# Side-chain edits at the interface of a nanobody and a four-helix bundle

The target is a bacterial four-helix bundle protein.

Target sequence: MEERYSLTDQIRRSSRSVAANLAEAYRKRRYPKAFVSKLSDAEGEAAETQVWLQFARSFGYLSQDEEQHLSSLYDQIIGKIVTMINAPEKWSL

Starting nanobody binder, numbered sequentially along the chain: QVKLQESGGGLVQPGGSLRLSCASSVPISSFSAMGWYRQAPGKQRELVAGIAKAGATIYADSVKGRFTISRDDAKNTVFLQMNSLTTEDTAVYYCNADSTTSSSHRQYWGQGTQVTVSS

Modelled complex:
């Protein structure tokens, strides 16, 4: 019981941090180094969220299908972040 | 090639303590998470404790308060301090590492170390 709520809190924290870092990156897009730095933070938080989802499946709190579905959403987010990191000038306008 | 090597298992009396170590052939900072699993005879392997790269930890309810996972990045080692052991903690303990990158998800497993709690 307690570990389920602790795990849920970790998932909520890391997933919300993805959104926060992306919003901050957008605010800093005319500064390429800062933009890339915040995007890298968001990528790290997205990868961490996938780890917490894997632990949730391992504890039986998520089914394999639920974990796979949620993880695939973070794979898509990570893919988009990487595209922006590789061409930051395209976003600075 | 990533290799994980567990050590510190053995025979211990109920109420005793053991400290398991998991040494990695690569920097553990390259993993997004590491953990300890255990498997008793005839049972499924279960997660005992996990630690994220940033240091946040998670424990199975059955070991919370008795076991502590920790990491030492300079030694490329993850530890499991096991206190107040009972016969129900008897199992093979496996180290696990998760390497999640933008292009792949890979898990690595050690070969396991036996922990036997018996009087």
């Amino acid at each position: 019981m307690e570990e389920r709520y602790s795990l849920t809190d970790q998932i909520r924290r890391s997933s919300r941090s993805v959104a926060a870092n992306l919003a901050e990156a957008y605010r800093k897009r005319r500064y390429p180094k800062a933009f890339v730095s915040k995007l890298s933070d968001a990528e790290g938080e997205a990868a961490e969220t996938q780890v917490w989802l894997q632990f949730a499946r391992s504890f039986g709190y998520l089914s394999q299908d639920e974990e796979q579905h949620l993880s695939s959403l973070y794979d898509q987010i990570i893919g988009k972040i990487v595209t922006m990191i590789n061409a930051p000038e395209k976003w600075s306008l | 090639q990533v290799k994980l090597q567990e050590s510190g298992g053995g025979l211990v009396q109920p109420g005793g303590s053991l400290r398991l170590s998991c040494a990695s052939s690569v920097p553990i900072s390259s993993f997004s998470a590491m953990g300890w699993y255990r498997q008793a005879p005839g049972k499924q392997r279960e997660l005992v404790a996990g630690i994220a790269k940033a240091g946040a930890t998670i424990y199975a309810d059955s070991v919370k308060g008795r076991f502590t996972i920790s990491r030492d990045d300079a030694k490329n080692t993850v530890f499991l301090q096991m206190n107040s052991l009972t016969t129900e903690d008897t199992a093979v303990y496996y180290c696990n590492a998760d390497s999640t990158t933008s292009s792949s998800h890979r898990q690595y497993w050690g070969q396991g170390t036996q922990v036997t709690v018996s009087s």

All structures and outcomes are computed rather than measured, with each effect inferred by comparing predicted interfaces.

## Round 1: G50F

The starting design is the first reference. G50F places an aromatic ring in CDR2, where the binder's glycine only grazes target F55. In a word, the predicted result is worse. The variant cannot be placed reliably on the target, so its contacts are unknown. There may be too little room for a ring so close to target F55. The glycine stays.

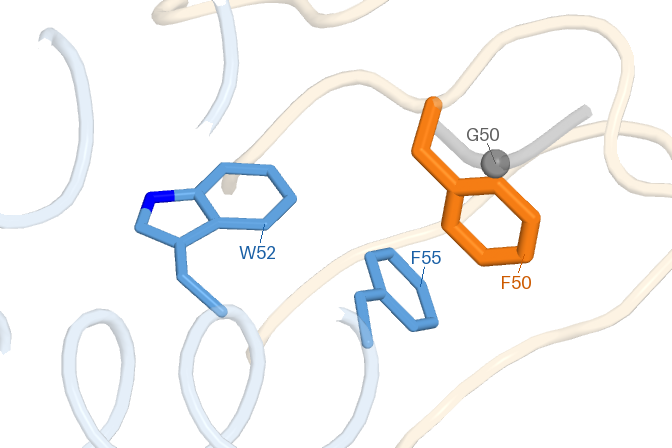
G50F beside target W52 and F55, with the old residue in gray, the new side chain in orange and target residues in blue. Each close-up shows one of several predicted models, with close polar atoms joined by dashes; the text counts only contacts that most of the models share.

## Round 2: S102T

S102T adds a methyl group to a CDR3 serine in marginal contact with target I78 and V82. The variant is predicted to bind much like the reference. Threonine brushes the same two residues and target D75, probably too lightly to bury much more surface. The edit is not kept.

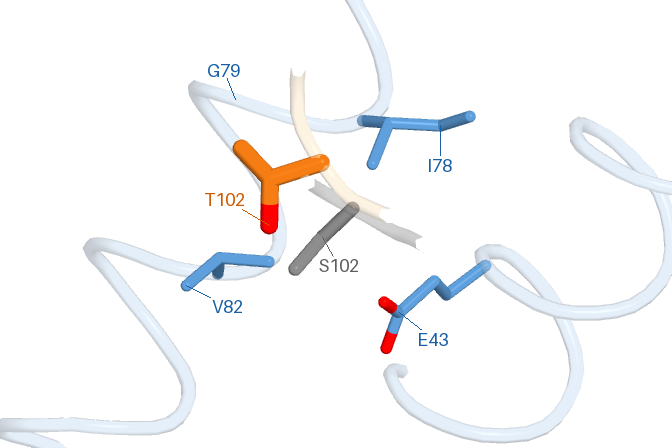
S102T with target E43, I78, G79 and V82.

## Round 3: T100R

T100R replaces a CDR3 threonine that just reaches target A47, Q50 and Q54. If this edit is introduced, binding is expected to improve. The arginine lies against target Q50 and forms a hydrogen bond with target Q54. Its length and hydrogen-bond donors probably let it engage polar side chains that threonine could only skim. This variant becomes the reference.

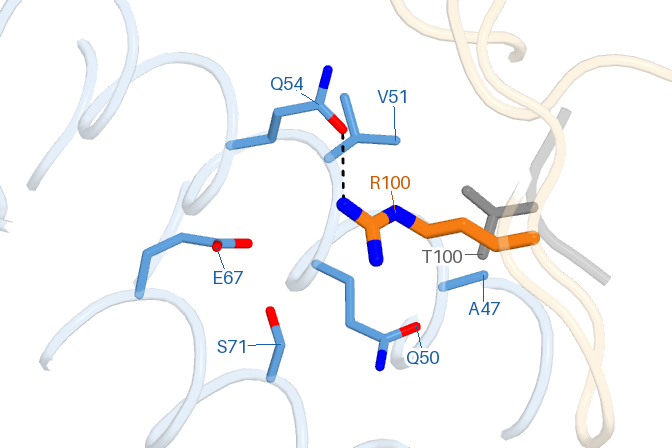
T100R among target A47, Q50, V51, Q54, E67 and S71.

## Round 4: H105S

H105S shortens a CDR3 histidine that, in the reference, lightly touches target Q54. The modelled interaction with the target suffers. Serine retains the same faint contact, so the contacts do not explain the loss. The histidine is retained.

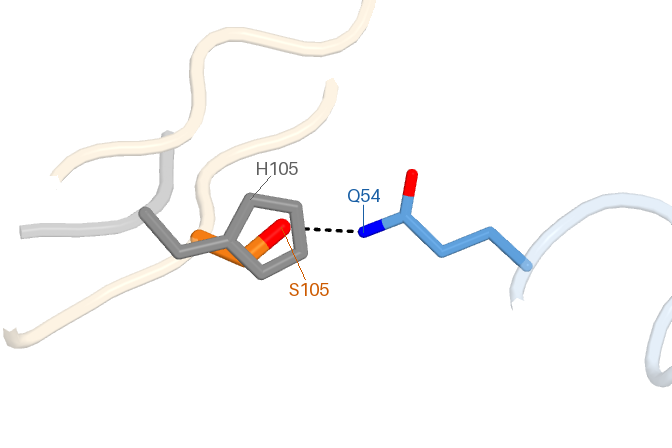
H105S next to target Q54.

## Round 5: M34V/I58N

M34V/I58N alters two loops. In CDR1, M34 grazes target F55, while in CDR2, I58 rests against target E3, L7, W52, F55 and F59. Built from the reference, the variant is predicted to be the weaker binder of the two.

Binder V34 has no consistent contact. Binder N58 stays against target W52 and hydrogen-bonds to target Q10 but gives up the isoleucine's other partners, and binder K64 no longer lies against target E3. A polar amide is plausibly a poor substitute for isoleucine on this largely hydrophobic patch, although the effects of the two edits cannot be separated. Neither is kept.

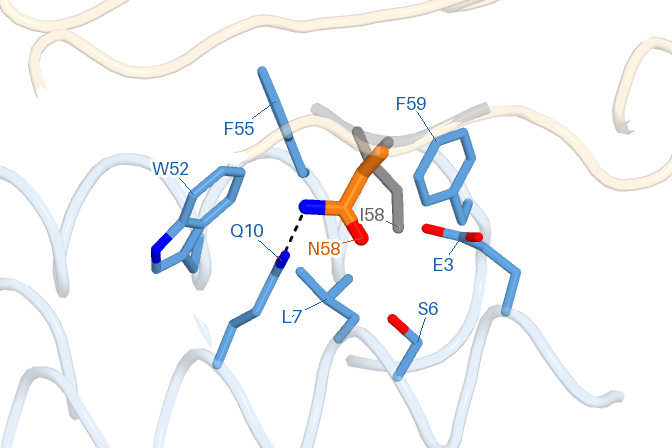
I58N with target E3, L7, Q10, W52, F55 and F59.

## Round 6: A33I

A33I enlarges a CDR1 alanine that sits against target V51 and F55. Under this edit, the computed affinity moves downward. No dependable arrangement of the complex emerges. Although isoleucine suits these hydrophobic neighbours chemically, its branched side chain probably needs more space than they leave. The reference is unchanged.

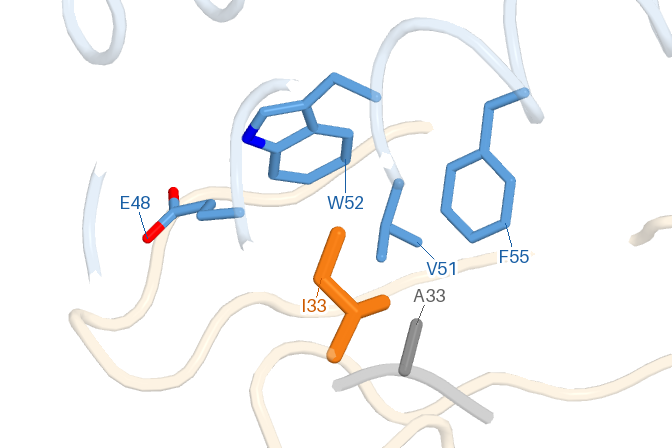
A33I beside target E48, V51, W52 and F55.

## Round 7: S32N

S32N exchanges a hydroxyl for an amide at a CDR1 position in slight contact with target V51. Summed up in a word, the prediction is better.

Asparagine also only grazes target V51, and the changes appear elsewhere. Binder D61 settles against target E3 and gains backbone-mediated hydrogen bonds with target E2 and E3. Binder K64 loses its packing and salt bridge with target E3, and binder R100 loses its hydrogen bond to target Q54. These mixed shifts offer no clear reason for the gain. S32N is carried forward.

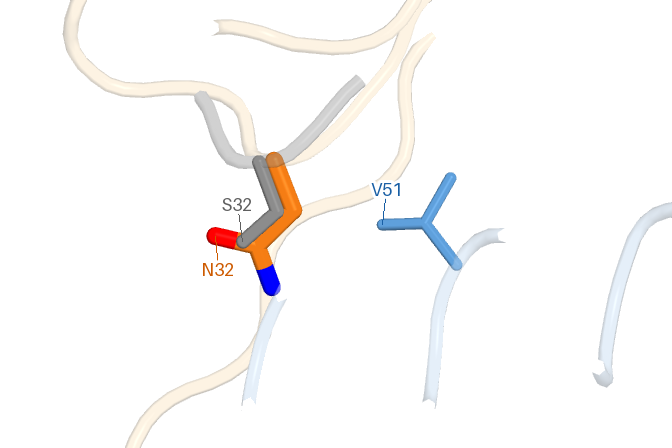
S32N next to target V51.

## Round 8: A56Y

A56Y puts a large aromatic side chain in place of a CDR2 alanine that rests on target W52. The variant is a weaker predicted binder than the reference. Tyrosine keeps that contact and extends to target Q10 and R13, but binder A33 loses its close contact with target F55. The ring may gain its new partners at the expense of the fit over the hydrophobic patch. The alanine stays.

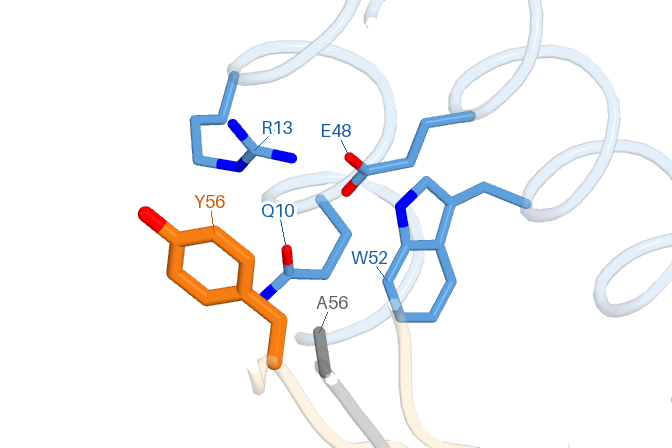
A56Y with target Q10, R13, E48 and W52.

## Round 9: A33G/H105R

A33G/H105R removes the CDR1 methyl group lying against target V51 and F55, and replaces the CDR3 histidine, which now rests against target Q54 and hydrogen-bonds to it. With both edits introduced, binding is predicted to improve.

Binder G33 only skims target V51. Binder R105 lies along target Q50 and hydrogen-bonds to that residue's backbone, as well as to target Q54 and S71. Binder N32 gains contact with target A47, binder Y37 a hydrogen bond to target Q54, and binder K64 contact with target E3. Meanwhile, binder I58 leaves target S6, and binder D61 loses its hydrogen bonds to target E2 and E3. Arginine's wider polar network may help, and glycine may ease the approach of CDR1, but neither edit can be credited alone. Both enter the reference.

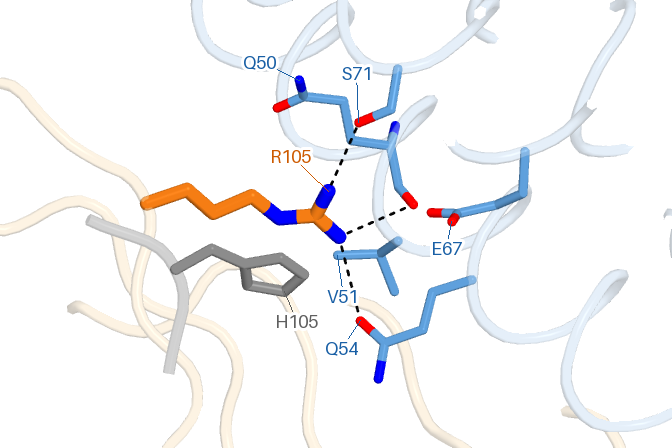
H105R among target Q50, V51, Q54, E67 and S71.

## Round 10: Y59R

Y59R introduces a positive charge in CDR2, where the tyrosine hydrogen-bonds through its backbone to target E3. The computed interaction is essentially unaffected. Arginine preserves the backbone bond and adds a salt bridge to target E3, while binder K64 loses its own bridge to that glutamate. One ion pair appears simply to replace another. The edit is not adopted.

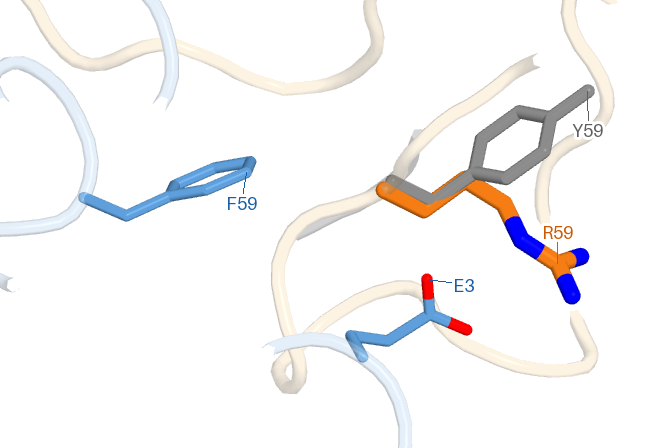
Y59R beside target E3 and F59.

## Round 11: I51A

I51A trims a CDR2 isoleucine that has only a glancing contact with target F55. Set against the reference from which it is built, the variant is predicted to bind neither more nor less strongly. Alanine makes the same slight contact, suggesting that the bulk of this side chain contributes little to the interface. The reference stands.

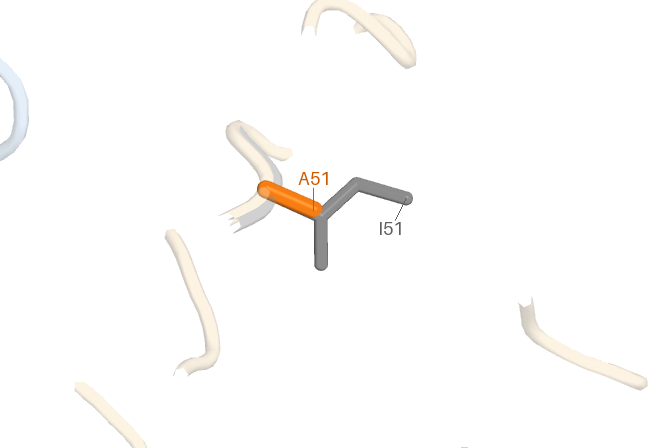
I51A, with no target residue close enough to be drawn.

## Round 12: I51V

I51V shortens the same isoleucine, at the fringe of target F55, while preserving its branching. Under this edit, the modelled affinity hardly moves. Valine still grazes target F55, and binder D61 gains a hydrogen bond to the backbone of target M1 without evident benefit. The interface again seems indifferent to a smaller side chain here. The isoleucine remains.

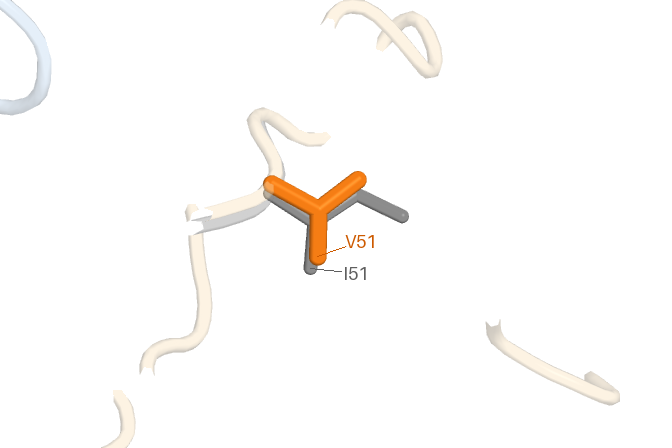
I51V, with no target residue within drawing distance.

## Round 13: D98L

D98L replaces a CDR3 aspartate that lies against target V51. The one-word summary of this prediction is better.

Leucine contacts both V51 and Q54 of the target. Binder Y37 and I58 gain contacts with target S58 and S6, respectively, and binder R105 forms a salt bridge with target E67 while losing its bond to the target Q50 backbone. Binder N32 loosens from target A47, and binder Y37 loses its hydrogen bond to target Q54. Leucine probably suits the site because it covers a nonpolar valine without the cost of stripping water from a carboxylate. This variant becomes the reference.

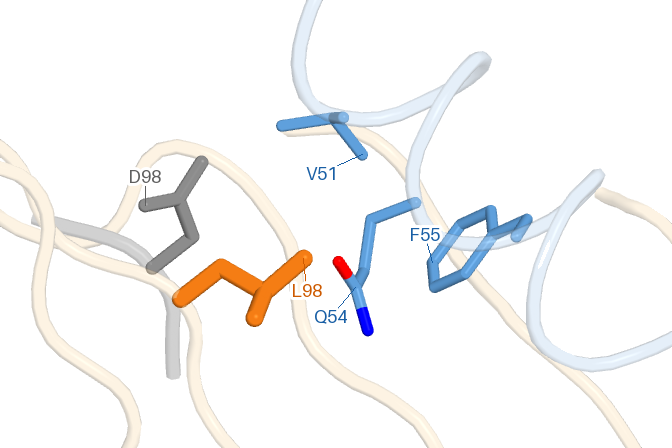
D98L with target V51, Q54 and F55.

## Round 14: T57V

T57V swaps a hydroxyl for a methyl group at a CDR2 position that brushes target W52. In predicted binding, the variant is about level with the reference. Valine maintains the light contact, and binder Y59 loses its backbone hydrogen bond to target E3 at no apparent cost. The position is probably too peripheral for added hydrophobicity to matter. The threonine is retained.

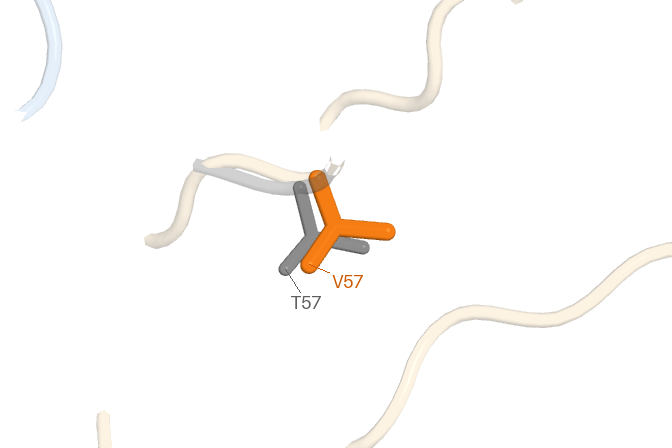
T57V, with no target residue near enough to appear.

## Round 15: I58F/Q107P

I58F/Q107P changes the CDR2 isoleucine nestled among target E3, S6, L7, W52, F55 and F59, together with a CDR3 glutamine that just reaches target Q54. If the pair is introduced, binding is expected to weaken.

Binder F58 loses contact with target W52 and F55 while keeping the other partners, and binder P107 makes no lasting contact. Binder D61 gains hydrogen bonds to target E2 and E3 but brings its negative charge close to the latter, which loses its interactions with binder Y59 and K64. The rigid ring may fit the patch less well than isoleucine, and proline may constrain CDR3, so either edit could be responsible. Both are set aside.

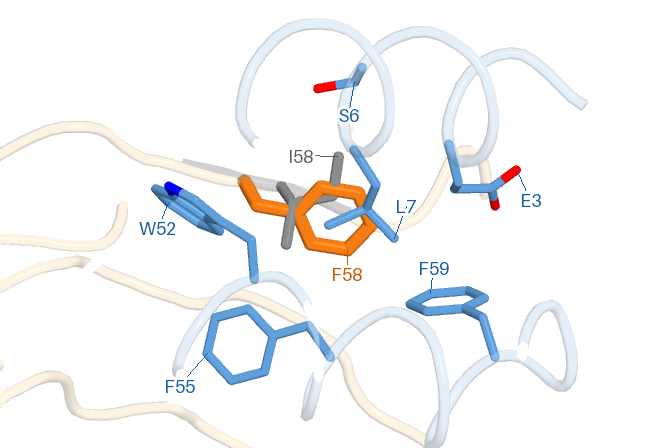
I58F among target E3, S6, L7, W52, F55 and F59.

## Round 16: G50I

G50I adds a branched aliphatic side chain to the CDR2 glycine that skims target F55. The predicted interaction suffers severely. As with phenylalanine, the binder has no reliable placement from which to read contacts. The loss with two differently shaped hydrophobic residues suggests that the target needs the space that glycine leaves open. The reference is unchanged.

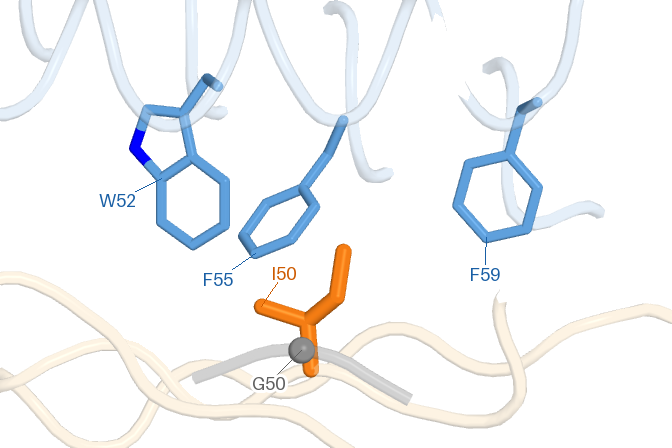
G50I beside target W52, F55 and F59.

## Round 17: N32I

N32I replaces the CDR1 asparagine, now in faint contact with target A47 and V51. Derived from the reference, this variant is modelled as the stronger binder. Isoleucine fits closely against both residues, and probably matches their small nonpolar side chains better than an amide does. Elsewhere, binder D61 gains packing with target E2 and hydrogen bonds to target E2 and E3, while binder I58, Y59 and K64 each lose a contact with target E3. The edit is carried forward.

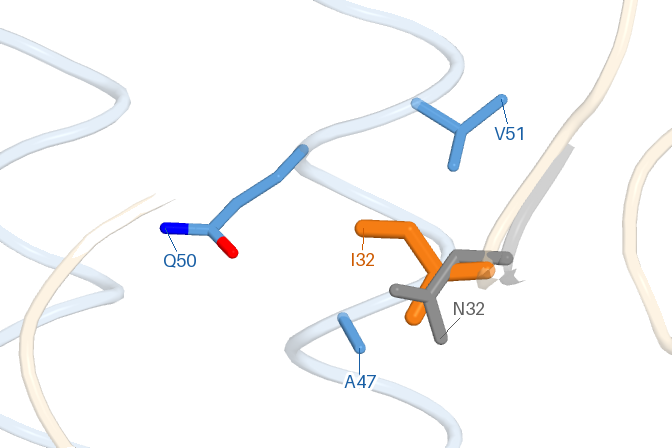
N32I with target A47, Q50 and V51.

## Round 18: G33E

G33E introduces a carboxylate where the CDR1 glycine lightly touches target V51. Under this edit, the predicted affinity falls sharply. Glutamate presses against target V51 and F55. Binder A52 loses contact with target E48, binder I58 leaves target S6, and binder N96 loses its hydrogen bond to target Q54. A charged side chain in a cramped, nonpolar site is probably costly to bury and may displace the surrounding loops. The glycine stays.

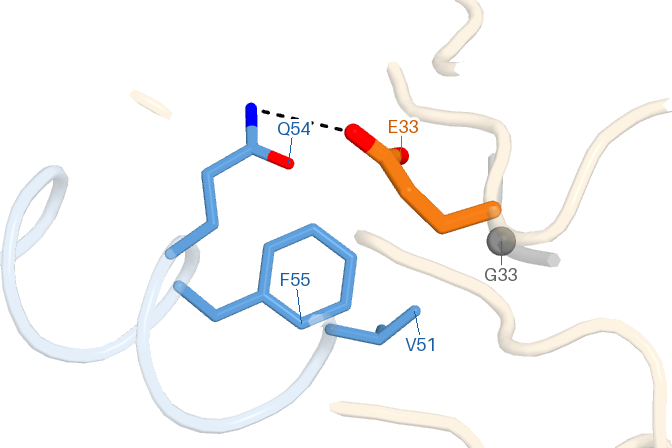
G33E beside target V51, Q54 and F55.

## The final design and the target's preferences

The best design overall is the reference established in round 17. It carries S32I/A33G/D98L/T100R/H105R, with position 32 reached by way of asparagine. It is predicted to bind far better than the starting design, and its interface is modelled with confidence.

Final sequence: QVKLQESGGGLVQPGGSLRLSCASSVPISSFIGMGWYRQAPGKQRELVAGIAKAGATIYADSVKGRFTISRDDAKNTVFLQMNSLTTEDTAVYYCNALSRTSSSRRQYWGQGTQVTVSS

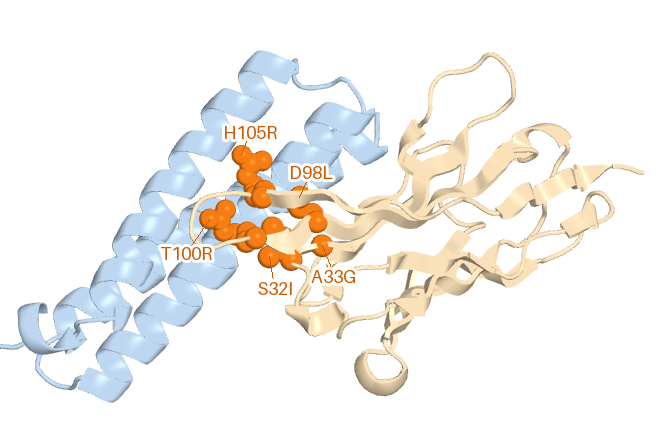
The whole final complex, with the target in pale blue, the binder in pale orange and the side chains that differ from the start as orange spheres.

The predictions favor close nonpolar coverage of the target helix bearing A47, V51, W52, F55 and F59. Binder I32 and L98 both meet target V51, and each improves the prediction as a single edit. Binder I58 spans target L7, W52, F55 and F59. Isoleucine appears preferable there to asparagine or phenylalanine, although each alternative is tested only alongside a second edit. Binder A52 and A56 supply small side chains against target W52, while the unedited framework residues L47 and A60 cover target F59.

Beside this patch, the predictions favor long, positively charged side chains in CDR3. In the final model, binder R100 hydrogen-bonds to target Q50 and forms a salt bridge with target D75, while binder R105 pairs with target E67 and D75. The benefit of T100R is seen in isolation, whereas H105R is tested only with A33G. Binder N96 and Q107 add hydrogen bonds to target Q54, as binder Y37 does to target S58.

The edits tried at binder positions 51, 57 and 102, which scarcely reach the target, make little difference, as does the salt-bridge exchange from Y59R. The main things to avoid are bulk at binder positions 33, 50 and 56, and an acidic side chain facing target V51. The predictions instead favor glycine at binder position 50, glycine or alanine at 33, alanine at 56, branched aliphatic residues at 32, 58 and 98, and arginine at 100 and probably 105.